The starting design was a 63-residue minibinder that lay against its target, an Ig-like domain-containing protein, with its first strand paired along a target strand and its first helix resting on the adjoining sheet.

Target sequence: MEIHKILFKLFQRNGISIEREVEEYEQEFQVQQPQKLTKAIRQSDNLVTIPIPTGITFKYVLILAKYLTDDTAIGVKKDDPAPLVCRINGSNQDHPTSLGFVSWAGGINTLRVATTYDTNQILIEVYLG

Starting binder sequence: MLELRVYIEVNSENIDILLDLFEAFAERAARLVRRYGSDSRVEVRLIRNDGGKRHVLARRSAN

Here is the predicted structure of the unmutated complex.
């Protein structure tokens, strides 16, 4: 059993050496066994279920999406951030994932993902904690 | 200027998967910050907490 603490702090700087904390998010998790999963998808795959190991209660997910290939028609390079939405635990609401971090009270046991990119595939990297 | 700081703090000595998580998160944060302009910065730190003593195991910054 591990403890993961994730802390986001947003600072605003006005002038030299003067900075001000304007926002803070802090969460502490008891993590049984962190996991990493990957999957390649495209828009025509529709809503894709990510297989999450059973018997482990996950407290958060970090989801990263990136282009697998260059696409000059839309000006993207391989590994650029790609569009992704996800749904957690049977929710009908899309969670926008710009930074790719989601925590869920009661744990995460189902995860579905989709993208609006169809020319080629995107790679989704999922870290569960 | 806006600066986002992200700290990932753990009490485990076995950090292989956590280093993968740290690197992926830091890369994503850096790409987002670069897309929104030169007046923004991100720092990501991976920290091991050993009985109240904190050790920075890895650090990445971007602007």
């Amino acid at each position: 059993m591990e403890i993961h603490k994730i802390l986001f702090k947003l600072f605003q700087r006005n002038g030299i050496s003067i900075e001000r904390e304007v926002e803070e998010y802090e969460q502490e998790f008891q993590v049984q066994q962190p996991q990493k999963l990957t999957k390649a998808i495209r828009q025509s795959d529709n809503l894709v279920t990510i297989p999450i190991p059973t018997g482990i209660t996950f407290k958060y997910v970090l989801i990263l999406a990136k282009y697998l290939t260059d696409d000059t028609a839309i000006g993207v390079k391989k590994d650029d951030p790609a569009p992704l939405v996800c749904r957690i635990n049977g929710s009908n609401q899309d969670h926008p994932t710009s930074l790719g971090f989601v925590s869920w009270a009661g744990g995460i046991n189902t995860l579905r993902v989709a993208t609006t990119y169809d020319t080629n595939q995107i790679l989704i990297e999922v870290y569960l904690g | 200027m806006l600066e986002l700081r992200v700290y990932i703090e753990v009490n485990s000595e076995n950090i292989d998967i956590l280093l993968d998580l740290f690197e992926a998160f830091a890369e994503r944060a850096a790409r987002l910050v670069r897309r929104y302009g030169s007046d923004s910065r991100v720092e990501v730190r991976l920290i091991r907490n050993d009985g109240g003593k904190r050790h920075v195991l890895a650090r990445r910054s971007a602007n």

Backbone hydrogen bonds joined binder Met1, Glu3, Arg5, Tyr7 and Glu9 to target Arg13, Phe11, Lys9, Leu7 and Lys5, respectively. From the binder's helix, Leu21, Ala24 and Phe25 covered a largely hydrophobic surface formed by target Phe8, Tyr60, Leu62, Leu64 and Tyr127. All structures and binding effects described here, however reasonable they seem, were computed and not measured.

R5L, in the first strand, was predicted to be deleterious relative to the starting design. Binder Arg5 had leaned on target Phe11 and formed a salt bridge with target Glu19, and with leucine the binder could not be placed reliably. Leucine cannot pair with a carboxylate, which may have mattered in this particular background.

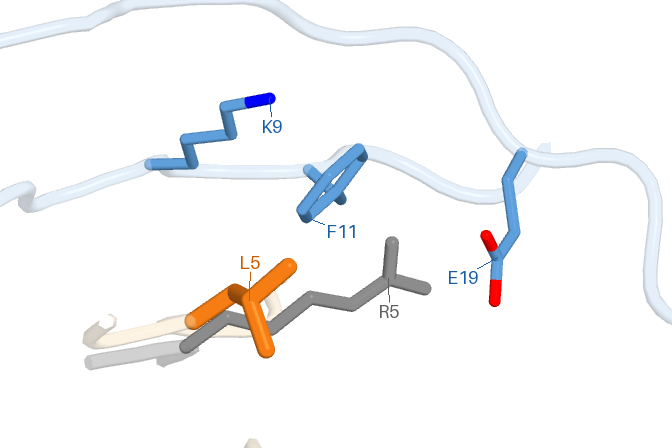
R5L near target Lys9, Phe11 and Glu19, with the old side chain in gray, the new one in orange and target residues in blue. In every panel, a dashed line is a polar contact in that particular model; the text follows the consensus of the predictions, so the two can differ.

R5N was also inferior to the starting design by the score, and its binding mode was uncertain. Asparagine is polar but short and uncharged, so it probably replaced neither the salt bridge to target Glu19 nor the packing against target Phe11.

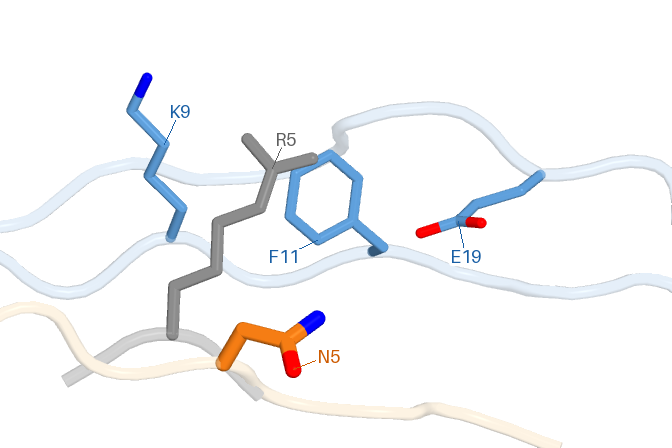
R5N with target Lys9, Phe11 and Glu19.

The calculation disfavored Y7Q, further along the same strand. Binder Tyr7 had both hydrogen-bonded to the backbone of target Leu7 and packed against it, whereas the variant gave no dependable complex. Glutamine can make the same backbone bond, so the missing aromatic ring was the likelier cause.

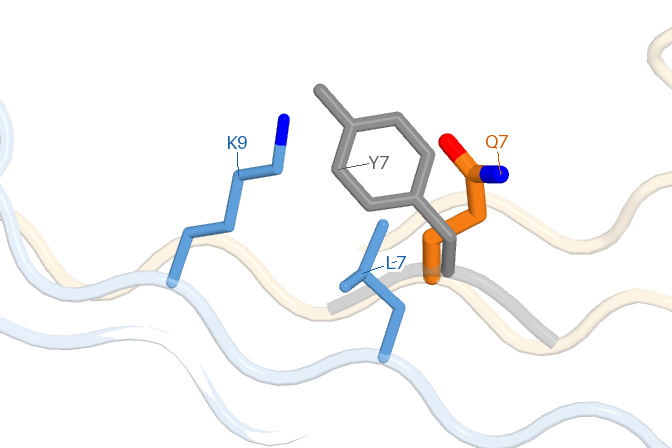
Y7Q beside target Leu7 and Lys9.

N11Y, in the loop after that strand, was expected to hurt. Binder Asn11 had rested on target Ile3 and hydrogen-bonded to its backbone; with tyrosine, no clear arrangement emerged. A small amide is well suited to an exposed backbone edge, and a bulky ring presumably could not reproduce its geometry.

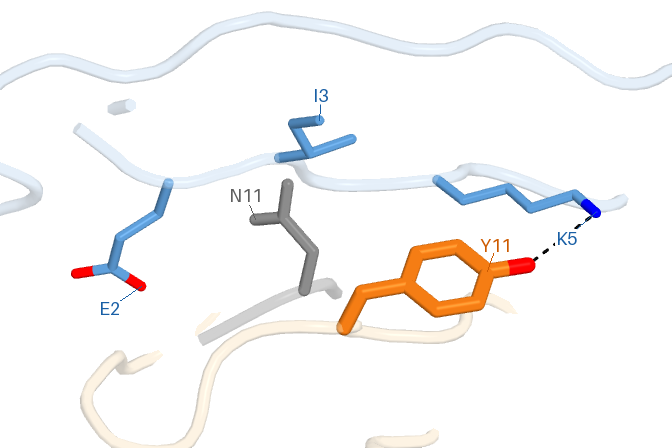
N11Y with target Glu2, Ile3 and Lys5.

In the helix, L21H was predicted to be harmful. Binder Leu21 had nestled among target Tyr60, Leu62 and Tyr127, and the histidine design lacked a well-defined position on the target. Burying a polar ring in this hydrophobic patch was probably costly.

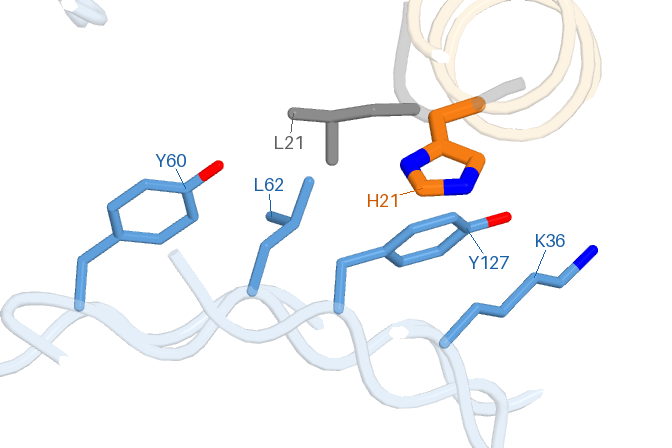
L21H among target Lys36, Tyr60, Leu62 and Tyr127.

V10Q proved inferior by the score. Binder Val10, at the end of the first strand, had touched target His4, but no trustworthy placement was found for the variant. Valine's compact, branched side chain favors strands, and flexible glutamine may have weakened both the strand and its packing.

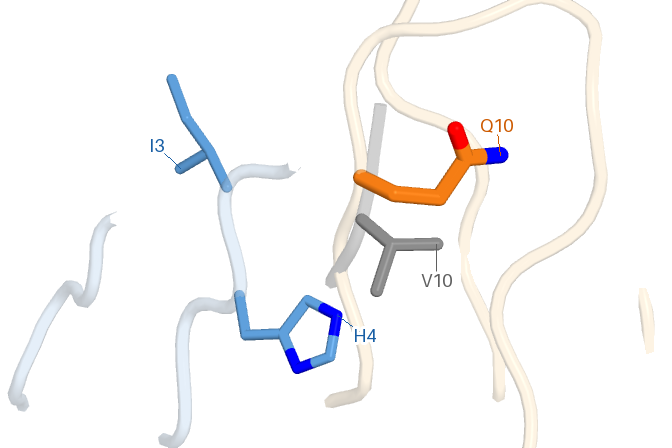
V10Q, laid onto the earlier design's pose, with target Ile3 and His4.

L18Q was likewise disfavored, leaving the starting design as the current lead. Binder Leu18 had reached target His4 from the helix, and the modelled complex became uncertain without it. The result suggested a preference for nonpolar packing around this histidine.

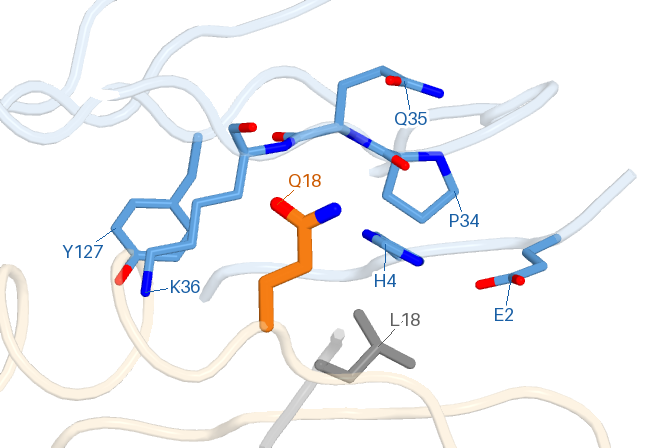
L18Q, laid onto the earlier design's pose, with target Glu2, His4, Pro34, Gln35, Lys36 and Tyr127.

M1G, at the binder's amino terminus, was predicted to be beneficial, and this design became the current lead. Glycine kept the backbone hydrogen bond to target Arg13 while giving up methionine's packing on it. Elsewhere, binder Asp39 gained hydrogen bonds to target Arg13 and Gly15, and binder Arg28 gained one to the backbone of target Ala65. Binder Leu2 left target Gln12, and target Glu19 lost both its unfavorable proximity to binder Glu3 and its salt bridge with binder Arg5. Removing the side chain may have let this end of the binder settle differently.

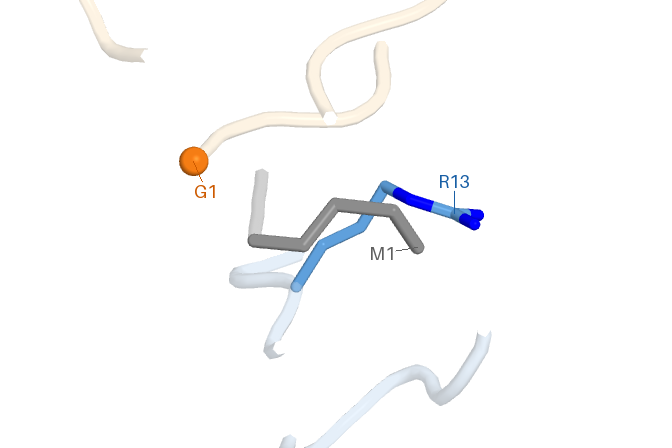
M1G next to target Arg13.

R41I, in the second strand, was predicted to be strongly deleterious. In the current lead, binder Arg41 lay against target Arg13 despite their shared positive charge, yet removing that apparent repulsion left no convincing complex. Arginines can stack through their flat guanidinium groups, and such a contact, or a role in the binder's own fold, may have outweighed the charge penalty.

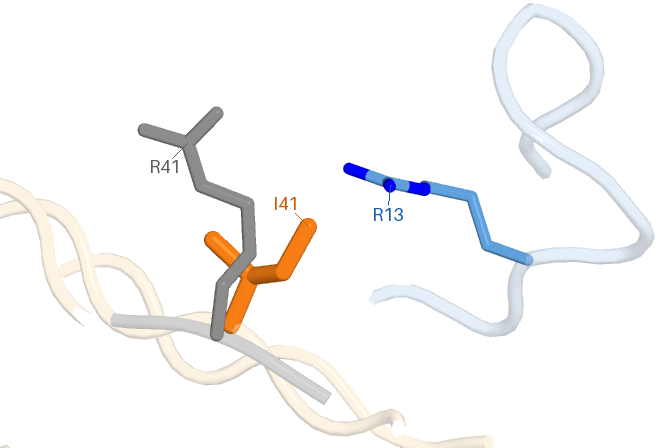
R41I next to target Arg13.

R28F, in the helix, was far superior by the score and was carried forward with M1G. Binder Arg28 had contacted target Leu64, Lys66 and Pro81 and hydrogen-bonded to the backbone of target Ala65. Phenylalanine instead settled against target Phe8, Leu62, Leu99, Gly100 and Phe101. This nonpolar surface plausibly suited an aromatic ring, which is cheaper to bury than a charge. Binder Asp20, Ala24 and Phe25 also picked up contacts with target Lys36, Tyr127 and Ile6, respectively, while binder Asp39 released target Gly15.

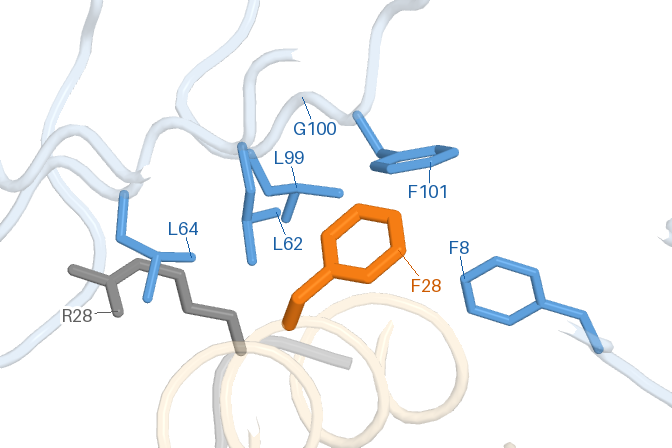
R28F, with the old binder laid onto the new pose, among target Phe8, Leu62, Leu64, Leu99, Gly100 and Phe101.

I17V was expected to hurt and was not kept. Early in the helix, binder Ile17 had packed against target Pro34 and Gln35, whereas valine made no lasting contact. Binder Phe28 also lost touch with target Gly100. With one carbon fewer, valine was apparently too short to span the gap.

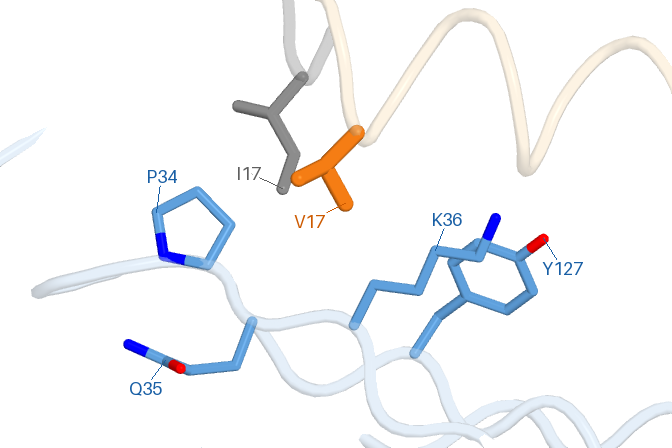
I17V with target Pro34, Gln35, Lys36 and Tyr127.

R5Q was predicted to be neutral, and the current lead retained arginine. Glutamine preserved both the backbone bond to target Lys9 and the packing on target Phe11. Its longer, unbranched stem may mimic arginine better than leucine or asparagine did. Those changes, however, were made in the starting design, whose salt bridge to target Glu19 had since disappeared, so the background could also account for the difference.

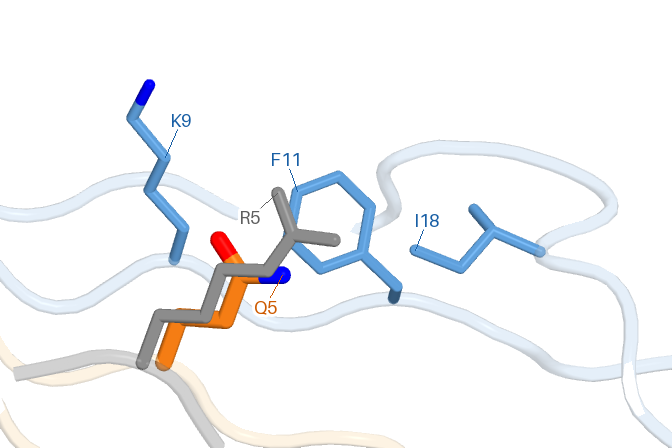
R5Q with target Lys9, Phe11 and Ile18.

The calculation strongly disfavored E9R, a charge reversal in the first strand. Binder Glu9 had lain along target Lys5; arginine kept the backbone hydrogen bond but lost the packing. Binder Arg54 also ceased to sit near that lysine. Placing a positive side chain directly across from target Lys5 probably turned attraction into repulsion.

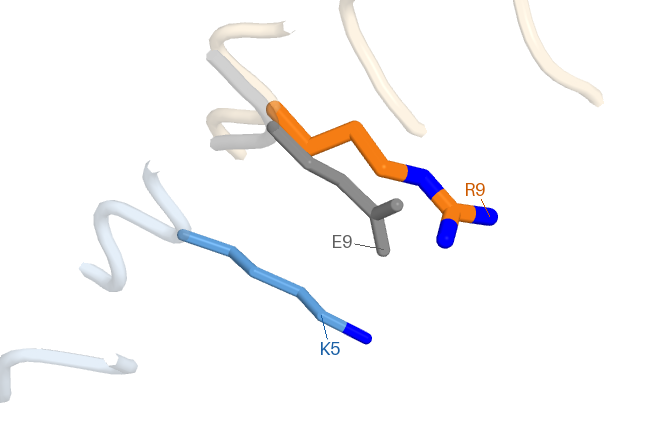
E9R beside target Lys5.

E27V, in the helix, was predicted to be harmless but offered no advantage and was not adopted. Glutamate and valine both touched target Leu64, suggesting that this contact depended little on side-chain polarity.

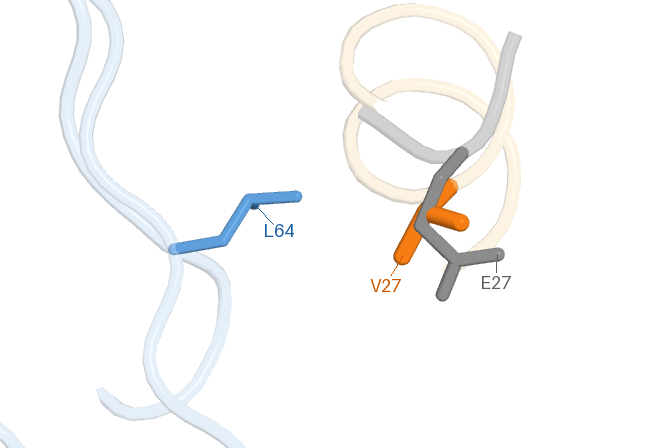
E27V beside target Leu64.

R45F, in the second strand, was favored by the calculation and joined M1G/R28F in the current lead. Neither side chain engaged the target consistently, so direct contacts did not explain the gain. Elsewhere, binder Val6 and Leu18 gained packing on target Ile6 and His4, respectively, and the backbone of binder Asp20 formed a hydrogen bond to target Tyr127. Binder Phe25 drew away from target Ile6 and Leu62, as did binder Glu27 from target Leu64. Phenylalanine may have acted indirectly, by adjusting how the binder's helix and sheet fit together.

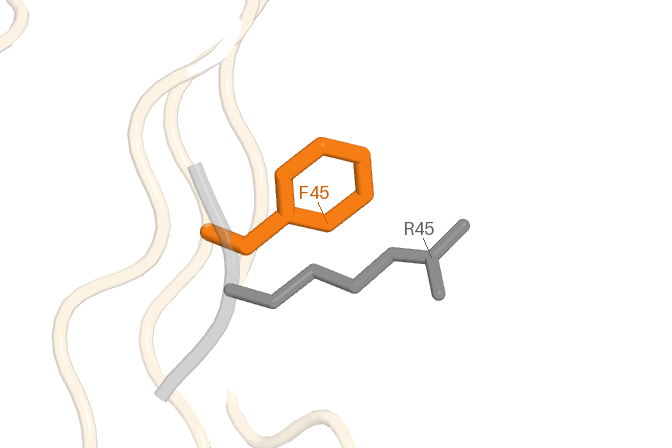
R45F, with no target residue close enough to be drawn.

R35Q, late in the helix, was inferior to the current lead by the score. Binder Arg35 had no persistent target partner, whereas glutamine reached target Leu99. Binder Phe25 regained target Ile6 and Leu62, and binder Leu21 traded target Leu62 for Tyr60. Meanwhile, binder Leu18 lost target His4 and binder Asp20 lost its hydrogen bond to target Tyr127. The new contacts may have come at the expense of the helix's other end.

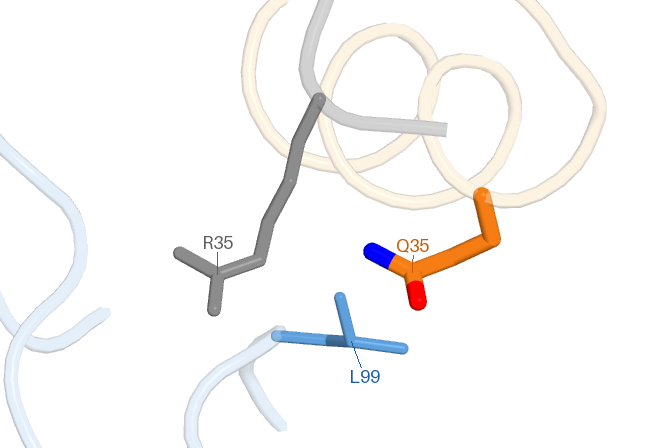
R35Q, with the old binder laid onto the new pose, beside target Leu99.

The best design overall was M1G/R28F/R45F, which was far superior to the starting design by the score and had a confidently predicted interface.

Final binder sequence: GLELRVYIEVNSENIDILLDLFEAFAEFAARLVRRYGSDSRVEVFLIRNDGGKRHVLARRSAN

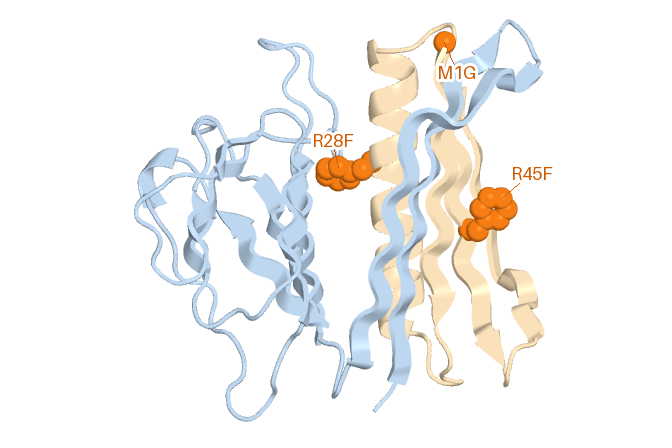
The whole final complex, with the target in pale blue, the binder in pale orange and the side chains that differ from the start (M1G/R28F/R45F) as orange spheres.

Taken together, the predictions favored a binder whose first strand paired with the target backbone from Ile3 to Arg13. Along this stretch they preferred aromatic Tyr7 against target Leu7, acidic Glu9 opposite target Lys5, compact Val10 on target His4 and the small amide of Asn11 at target Ile3. Binder position 1 fared better as glycine than as methionine. Position 5 accepted arginine or, in a later background, glutamine, while leucine and asparagine were disfavored in the starting design.

On the binder's helix, the predictions favored hydrophobic side chains with enough reach: Ile17, Leu18, Leu21 and Phe28. The last brought the largest gain, although its partners varied, and in the final complex it lay against target Leu64, Ala65, Pro81 and Gly100. Salt bridges from binder Asp20 to target Lys36 and from binder Arg31 to target Asp80 flanked this face, but neither position was varied. Elsewhere in the binder, Arg35, Arg41 and Phe45 were preferred for reasons that direct contacts did not settle, and position 27 tolerated valine. The calculation argued against making the hydrophobic contacts polar or shorter and against a bulky ring at binder position 11, and most strongly against arginine opposite target Lys5 or isoleucine in place of binder Arg41.